# Side-chain replacements in a nanobody against a PilZ domain-containing protein

The target is a PilZ domain-containing protein from Erythrobacteraceae.

Target sequence, which may be a single domain of the protein: MQTRTTNRQGSDIVLNCRAPVQPAQAILCDISETGCRIELFDGHVDKGATIFFEIDERNEIAGQIVWVRGNEAGVKFMHKLGGAVRRALEL

Starting nanobody, numbered sequentially and not by an antibody scheme: QVQLVESGGGLVQAGGSLRLSCAASGFTISTYMMWWYRQAPGKEREWVAAIDASGRYTWYADSVKGRFTISRDNAKNTVYLQMNSLKPEDTAVYYCNVNIPGEEDDSYDYWGQGTQVTVSA

In silico complex, binder last:
């Protein structure tokens, strides 16, 4: 019955990203341990593509685009987000 | 029907090497990220490595960095895990994994049967 993971929050976290080499910015929304929905400011991503989000100077979150709808896309993270990263993203 | 079949596991002495293979059928791996996981007895399955569709980007768990190398051969529809400098702590069943996007918000994880790796002291 549950369609989403726990710990969802409607935050608007703006991160620099690249998909896979095209730099862009995205708003990360509906974030869980395993994925999120994003809104791209410009540009587009393809279903199945790899996307990278910059968390800080040397750390990234990587994921796969699992669906695309206009300027929105769903992302499955490479692995579950750790506690420190979740706190940094106010999750 | 989507199927992943791991092979190449076995018994090896500490310091040794093994190369695991994951043969895929029922889909073409060329457009999908692929993963390796492992599970030791009594422990939760843990992530080991990942490779993107192009083979250009790879990721590794800290415990295996510098020792394991993930690669892919899209022409053979196969993913590999080269395991060097093996330690007893690497003893586990190794699983190949793919996530295939479905409609809308759906996606599906597929797992192989696993291949046993045992590293003796």
């Amino acid at each position: 019955m549950q369609t989403r993971t726990t710990n969802r929050q409607g935050s608007d976290i703006v991160l620099n990203c690249r998909a896979p080499v095209q730099p862009a910015q995205a708003i990360l929304c509906d974030i869980s341990e395993t994925g999120c929905r994003i809104e791209l400011f410009d540009g587009h991503v393809d279903k199945g593509a790899t996307i990278f989000f910059e968390i800080d100077e040397r750390n990234e979150i990587a994921g796969q685009i699992v669906w695309v709808r206009g300027n929105e896309a769903g992302v499955k993270f490479m692995h579950k987000l750790g506690g420190a990263v979740r706190r940094a993203l106010e999750l | 029907q989507v199927q992943l079949v791991e092979s190449g596991g076995g018994l090896v002495q500490a310091g040794g090497s093994l190369r695991l293979s994951c043969a895929a059928s029922g889909f073409t791996i060329s457009t999908y990220m692929m993963w390796w996981y492992r599970q030791a007895p009594g422990k939760e399955r843990e992530w080991v490595a990942a490779i993107d569709a192009s083979g250009r980007y790879t990721w590794y768990a800290d415990s295996v960095k510098g020792r394991f190398t993930i690669s892919r051969d899209n022409a053979k529809n196969t993913v590999y895990l080269q395991m060097n400098s093996l330690k007893p702590e690497d003893t586990a069943v190794y699983y190949c994994n793919v996530n295939i996007p479905g409609e809308e918000d759906d996606s599906y994880d597929y797992w192989g049967q696993g291949t046993q790796v045992t590293v003796s002291a």

All structures here are computed, and every statement about binding is inferred from them, with nothing measured.

## CDR3 and CDR2 opposite target Val66, Trp67 and Phe52

The first design changes binder proline 101 to leucine, and the replacement is predicted to be neutral. Pro101, in CDR3, rests against target Lys47 and Val66, and Leu101 meets the same residues. The larger, more flexible aliphatic side chain finds no new partner, which may be why it adds nothing. The starting nanobody remains the current lead.

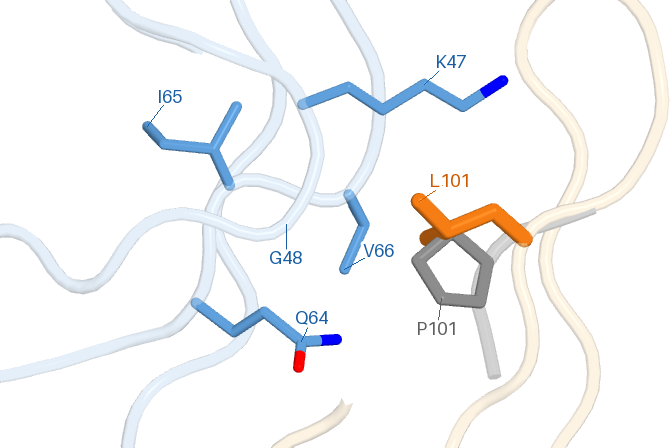
Proline 101 to leucine beside target Lys47, Gln64 and Val66, with the old side chain in gray, the new one in orange and target residues in blue. In every panel, a dashed line is a polar contact in that particular model; the discussion ignores those that don't recur across predictions.

Changing tyrosine 57 to tryptophan together with aspartate 105 to glutamate gives a predicted gain. In CDR2, Tyr57 lies against target Phe52, and the broader ring of Trp57 keeps that contact while reaching target Pro20. In CDR3, Asp105 touches only target Trp67. Glu105, longer by a methylene group, also lies along target Arg69 and forms a salt bridge with it, although it comes near the like charge of target Glu72. This design alone cannot assign the gain to either replacement, and both are carried forward in the current lead.

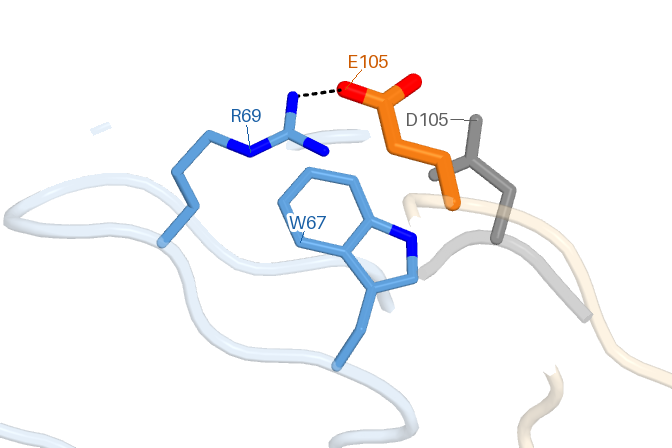
Aspartate 105 to glutamate, with target Trp67 and Arg69.

With asparagine 99 to leucine and glutamate 105 to isoleucine, both in CDR3, predicted affinity falls. Leu99 keeps the contact that Asn99 makes with target Lys76 and adds target Val66. Ile105, however, only grazes target Trp67 and has no charge to pair with Arg69. The lost salt bridge and packing are a plausible cause, but a cost from Leu99 cannot be excluded. Neither replacement is kept.

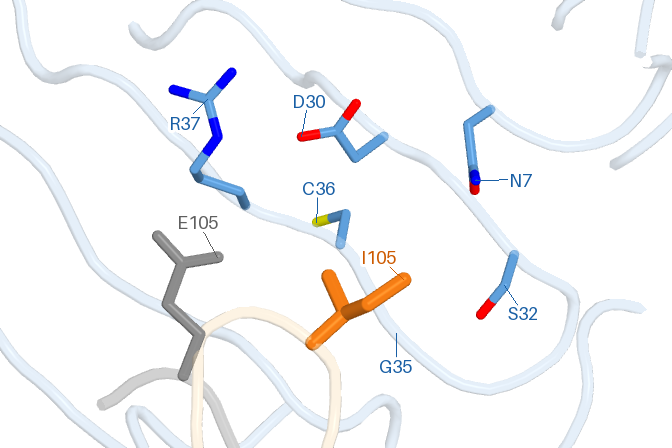
Glutamate 105 to isoleucine, with the old binder laid onto the new pose and target Asn7, Asp30, Ser32 and Arg37 among the residues drawn.

## Positions around target Gln64 and along CDR3

The next design combines methionine 33 to leucine with alanine 50 to asparagine, and the result is a large predicted loss. In the current lead, Met33 of CDR1 makes a backbone hydrogen bond to target Gln64 and sits against Gln64 and Met78, while Ala50 of CDR2 just brushes target Met78. The variant cannot be placed reliably on the target, so its contacts are unknown. A branched residue at 33 or a larger polar one at 50 might fit poorly near Met78, but the two effects are not separated, and both replacements are dropped.

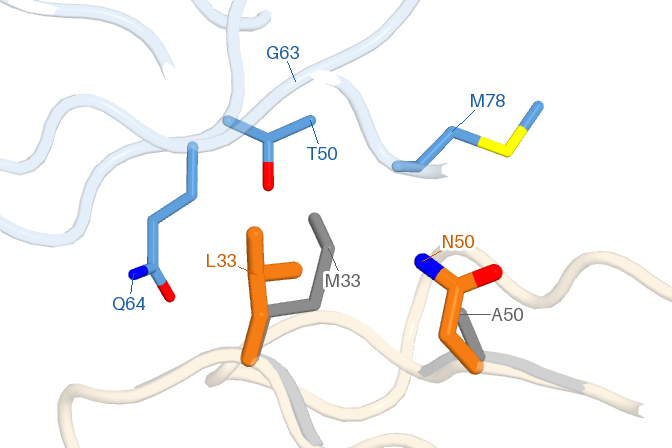
Methionine 33 to leucine and alanine 50 to asparagine, laid onto the earlier design's pose beside target Thr50, Gly63, Gln64 and Met78.

Shortening glutamate 103 to aspartate leaves predicted affinity about where it was. Neither residue at this CDR3 position holds a steady contact with the target, and the charge is conserved, so the interface probably sees little difference. The current lead keeps Glu103.

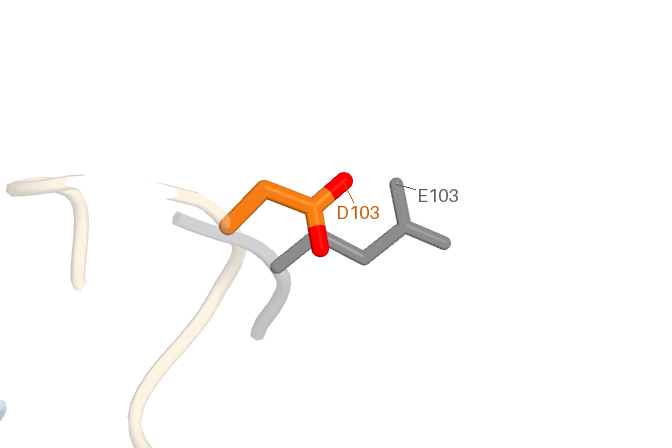
Glutamate 103 to aspartate, with no target residue close enough to be drawn.

Changing proline 101 to tyrosine is predicted to be beneficial. Tyr101 retains the contacts with target Lys47 and Val66 and extends to target Gly48 and Gln64. Since leucine is neutral here, simply removing proline is unlikely to be the reason. More probably, the long, flat ring covers surface that neither proline nor leucine reaches, including the backbone left accessible at Gly48. Tyr101 joins the current lead.

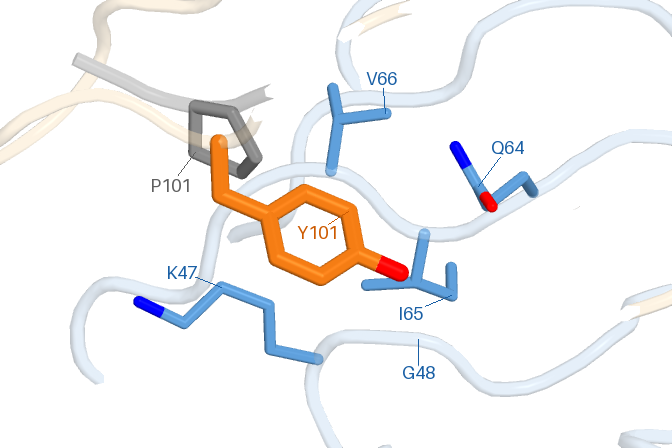
Proline 101 to tyrosine, with target Lys47, Gly48, Gln64, Ile65 and Val66.

A design pairing tyrosine 32 to phenylalanine with serine 107 to asparagine shows no clear predicted change. Binder residue 32, in CDR1, makes only glancing contact with target Gln64, with or without its hydroxyl group. Residue 107, in CDR3, leans on target Val66 as either serine or asparagine. Elsewhere, binder Asn99 gains a backbone hydrogen bond to target Gln64, and binder Met33 loses touch with target Met78. These shifts may be minor or may offset each other, and the pair is not retained.

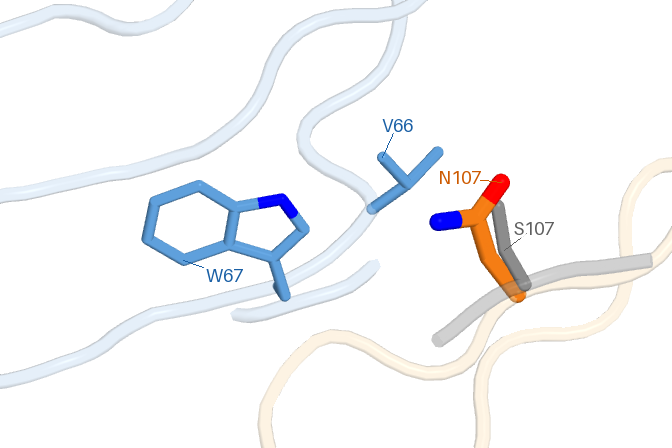
Serine 107 to asparagine, with target Val66 and Trp67.

Predicted affinity rises sharply on changing methionine 33 to serine. Ser33 preserves the backbone hydrogen bond to target Gln64 and the contacts with Gln64 and Met78, and its hydroxyl group adds a further hydrogen bond to Gln64. Nearby binder residues gain as well. Trp35 now hydrogen-bonds to the backbone of target Phe77, and framework Trp47 bonds to the backbone of target Met78 and meets Lys80.

A reasonable inference is that the small polar residue both suits the glutamine amide and lets the neighboring tryptophans settle closer to the target backbone. On that reading, a smaller side chain helps partly through what it allows its neighbors to do. Ser33 is carried forward.

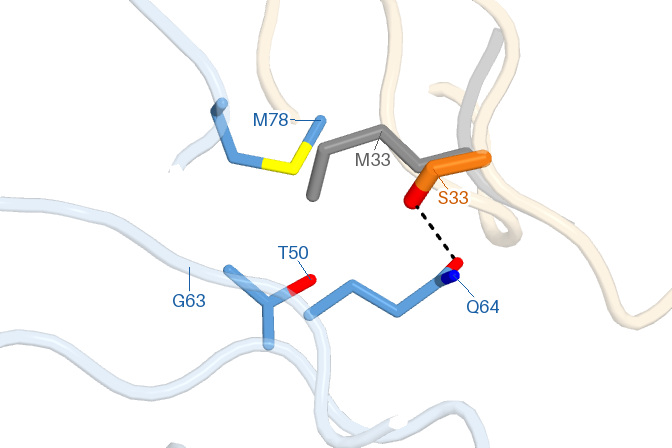
Methionine 33 to serine, with target Thr50, Gly63, Gln64 and Met78.

Glutamate 103 to aspartate, now made in the lead carrying Ser33 and Tyr101, is again predicted to be neutral. The position still has no lasting contact with the target at either side-chain length, and Glu103 stays.

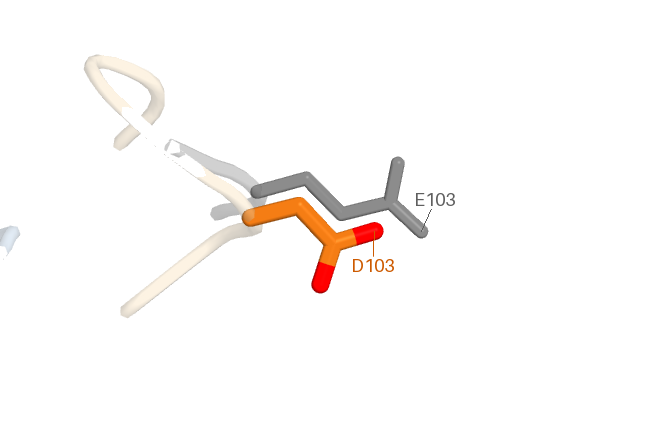
Glutamate 103 to aspartate, with no target residue within drawing range.

The replacement of tyrosine 101 to isoleucine brings a predicted loss. Ile101 touches target Lys47 and Val66 but gives up Gly48 and Gln64, returning to the footprint of proline and leucine. The effect also spreads: binder Ser33 no longer packs against target Gln64, and binder Trp35 and Trp47 lose their hydrogen bonds to the backbone of target Phe77 and Met78, respectively. The shorter, branched side chain appears unable to cover the same surface and may alter how the nanobody sits. Tyr101 is kept.

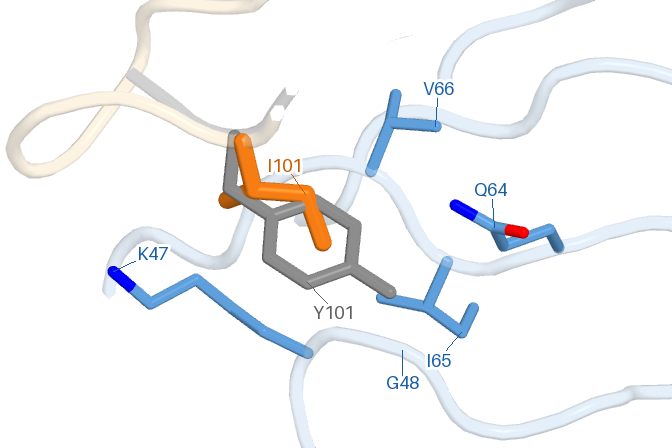
Tyrosine 101 to isoleucine, with target Lys47, Gly48, Gln64 and Val66.

Made on its own, serine 107 to asparagine yields neither a predicted gain nor a loss. Both small polar side chains lie against target Val66, whose nonpolar side chain offers no hydrogen-bonding partner for the added amide. This agrees with the earlier paired design, and the current lead retains Ser107.

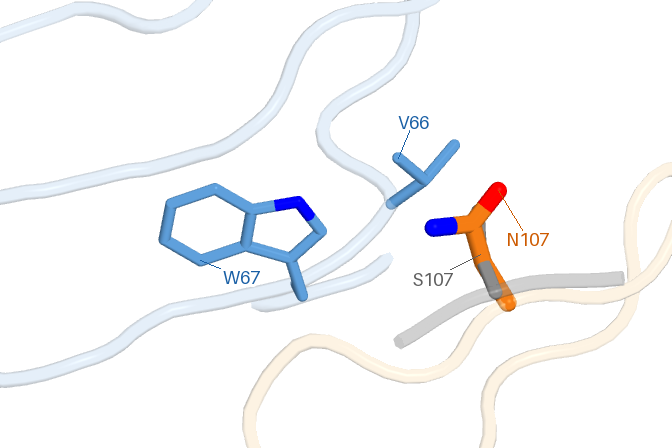
Serine 107 to asparagine beside target Val66 and Trp67.

## CDR2 opposite target Thr50, Phe52 and Met78

Changing tryptophan 57 to phenylalanine is predicted to be neutral. In the current lead, Trp57 contacts target Thr50 and Phe52, whereas the smaller Phe57 reaches Phe52 alone. The extra surface covered by tryptophan therefore seems to contribute little. With no predicted advantage to the replacement, Trp57 stays.

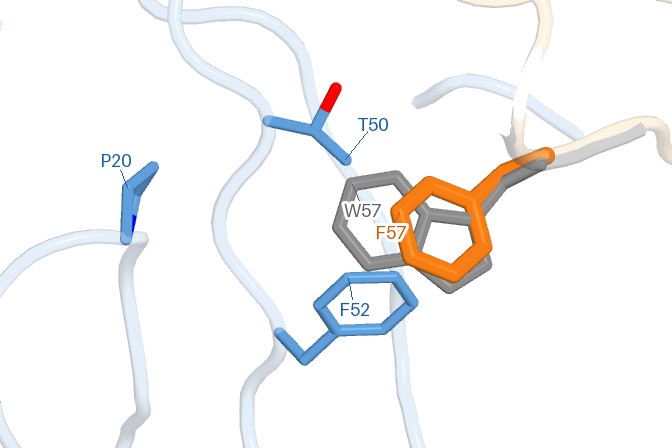
Tryptophan 57 to phenylalanine, with target Pro20, Thr50 and Phe52.

When aspartate 52 to leucine is combined with tryptophan 59 to phenylalanine, predicted affinity falls steeply. Binder Asp52 hydrogen-bonds to target Thr50, and binder Trp59 spans target Phe52, Ala62, Met78 and His79. No dependable bound arrangement emerges for the variant, so there are no new contacts to compare. A leucine side chain cannot make the hydrogen bond, and phenylalanine offers less surface to a broad, largely nonpolar patch. Either or both could be responsible, and neither is adopted.

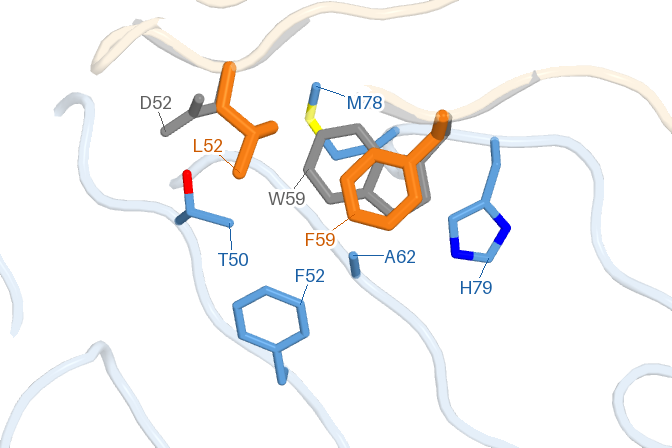
Tryptophan 59 to phenylalanine and aspartate 52 to leucine, laid onto the earlier design's pose with target Thr50, Phe52, Ala62, Met78 and His79.

Predicted affinity holds steady for isoleucine 51 to leucine. Both isomers only skim target Met78, so an exchange that preserves size and hydrophobicity presumably leaves the binding surface much as it is. The current lead is unchanged.

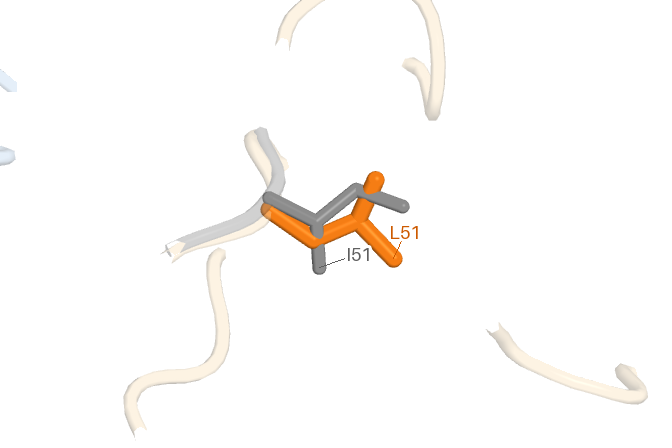
Isoleucine 51 to leucine, with no target residue near enough to be shown.

Tryptophan 57 to leucine produces no appreciable predicted change. Leu57 keeps the contact with target Phe52 and loses that with Thr50, which suggests that an aromatic ring is not required here. The hydrogen bond from binder Asp52 to target Thr50 also disappears without evident cost. Loss of that bond alone is thus an unlikely explanation for the result of the design with Leu52 and Phe59, although leucine at 52 could be harmful in other ways. Trp57 remains in the lead.

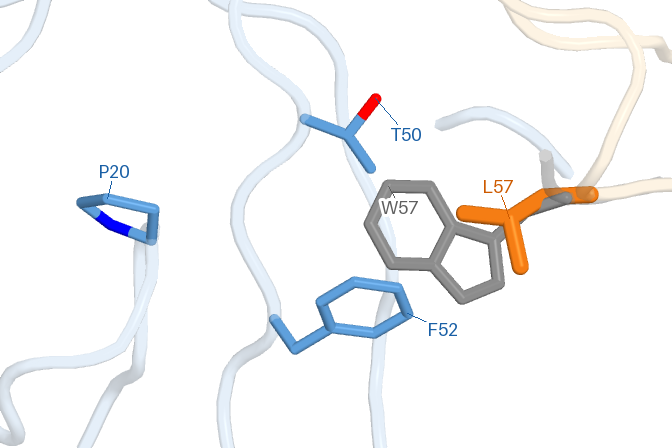
Tryptophan 57 to leucine, with target Pro20, Thr50 and Phe52.

Alanine 50 to isoleucine is predicted to be strongly deleterious. The methyl group of Ala50 sits against target Met78 in the current lead, and the Ile50 variant has no trustworthy placement on the target. Met78 is also contacted by binder Ser33, Trp35 and Trp59, so there may be no room for a bulky branched side chain, even a hydrophobic one. Crowding would also fit the earlier design containing Asn50, though that one carries a second replacement. Ala50 is retained.

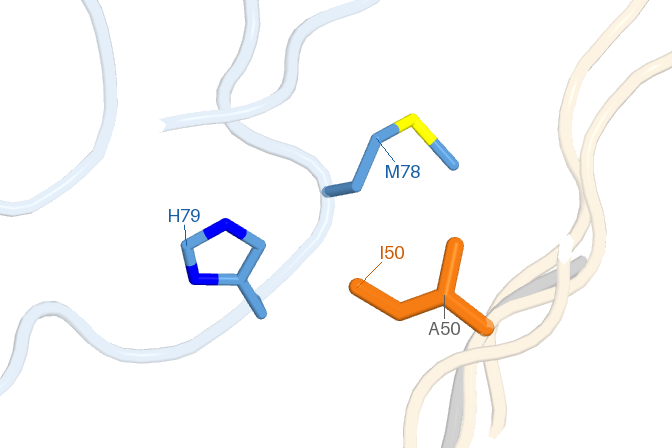
Alanine 50 to isoleucine, laid onto the earlier design's pose beside target Met78 and His79.

## Aromatic positions across the binding loops

Predicted affinity falls with tyrosine 101 to methionine. The flexible Met101 reaches target Lys47, Gln64 and Val66, but misses Gly48. Of the residues tried at this position, only tyrosine contacts Gly48, which suggests that the breadth of a ring matters beyond length or hydrophobicity. The separate roles of the ring and its hydroxyl group remain untested. The current lead keeps Tyr101.

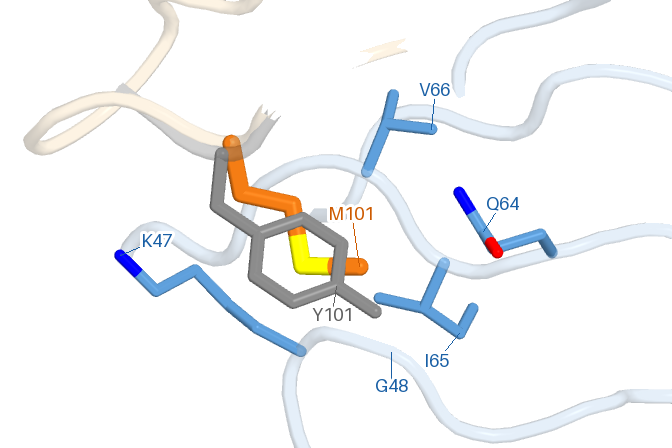
Tyrosine 101 to methionine, with target Lys47, Gly48, Gln64 and Val66.

In CDR1, tryptophan 35 to phenylalanine causes a large predicted loss. Trp35 lies against target Gln64, Lys76 and Met78 and hydrogen-bonds to the target backbone at Phe77 and Met78. Phe35 still touches Lys76 and Met78, but the Gln64 contact and the hydrogen bonding are gone. Phenylalanine is smaller and lacks the indole NH donor, so aromatic character alone appears insufficient at this site. Trp35 stays.

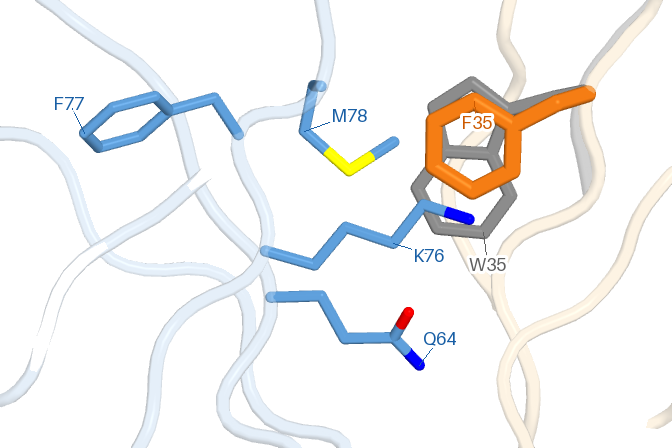
Tryptophan 35 to phenylalanine, with target Gln64, Lys76, Phe77 and Met78.

Changing tryptophan 57 to tyrosine restores the starting residue and is predicted to be neutral. Like phenylalanine and leucine, Tyr57 contacts target Phe52 without reaching Thr50. This points to Glu105 as the likelier source of the predicted gain when Trp57 and Glu105 enter together, although the lead has since changed at other positions. The reversion is not adopted.

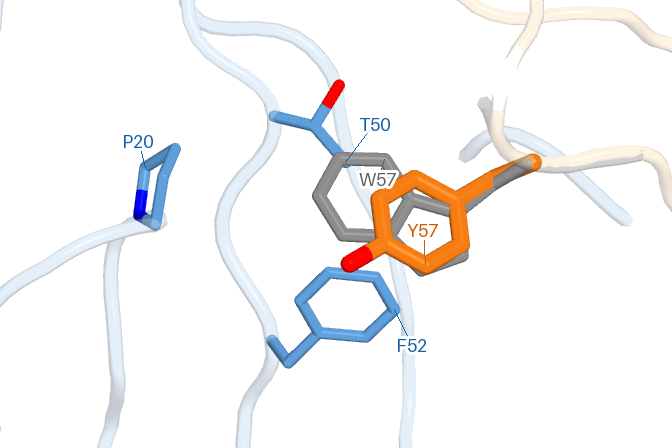
Tryptophan 57 to tyrosine, with target Pro20, Thr50 and Phe52.

## The interface as a whole

The best design overall carries methionine 33 to serine, tyrosine 57 to tryptophan, proline 101 to tyrosine and aspartate 105 to glutamate. It shows a large predicted gain over the starting nanobody, and its interface is modelled with confidence.

Final nanobody sequence: QVQLVESGGGLVQAGGSLRLSCAASGFTISTYSMWWYRQAPGKEREWVAAIDASGRWTWYADSVKGRFTISRDNAKNTVYLQMNSLKPEDTAVYYCNVNIYGEEEDSYDYWGQGTQVTVSA

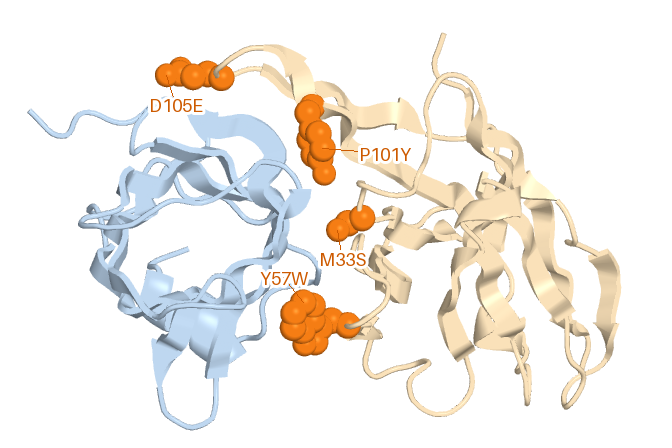
The whole final complex, with the target in pale blue, the binder in pale orange and the side chains that differ from the start as orange spheres.

The predictions favor a binder that surrounds target Met78 and Gln64 with a mix of large rings and small side chains. Binder position 35 calls for tryptophan, which combines packing with hydrogen bonding to the target backbone. Binder Trp47 and Trp59 flank the same region, although neither is tested alone. Among these rings, a small polar serine is favored at 33 and a small alanine at 50.

In CDR3, the predictions favor tyrosine at 101, covering target Lys47, Gly48, Gln64 and Val66, and probably glutamate at 105, long enough to pair with target Arg69. Binder Asn97 and Asp109 engage target Lys76 through a hydrogen bond and a salt bridge, respectively, but their importance is untested. Position 57 accepts tryptophan, tyrosine, phenylalanine or leucine against target Phe52, and conservative replacements at binder positions 32, 51, 103 and 107 make little predicted difference.

The predictions argue against added bulk at binder position 50, phenylalanine at 35 and nonaromatic side chains at 101. They also disfavor the hydrophobic pair of Leu99 and Ile105, the pair of Leu33 and Asn50, and the pair of Leu52 and Phe59, although the share of each replacement within these pairs is unresolved.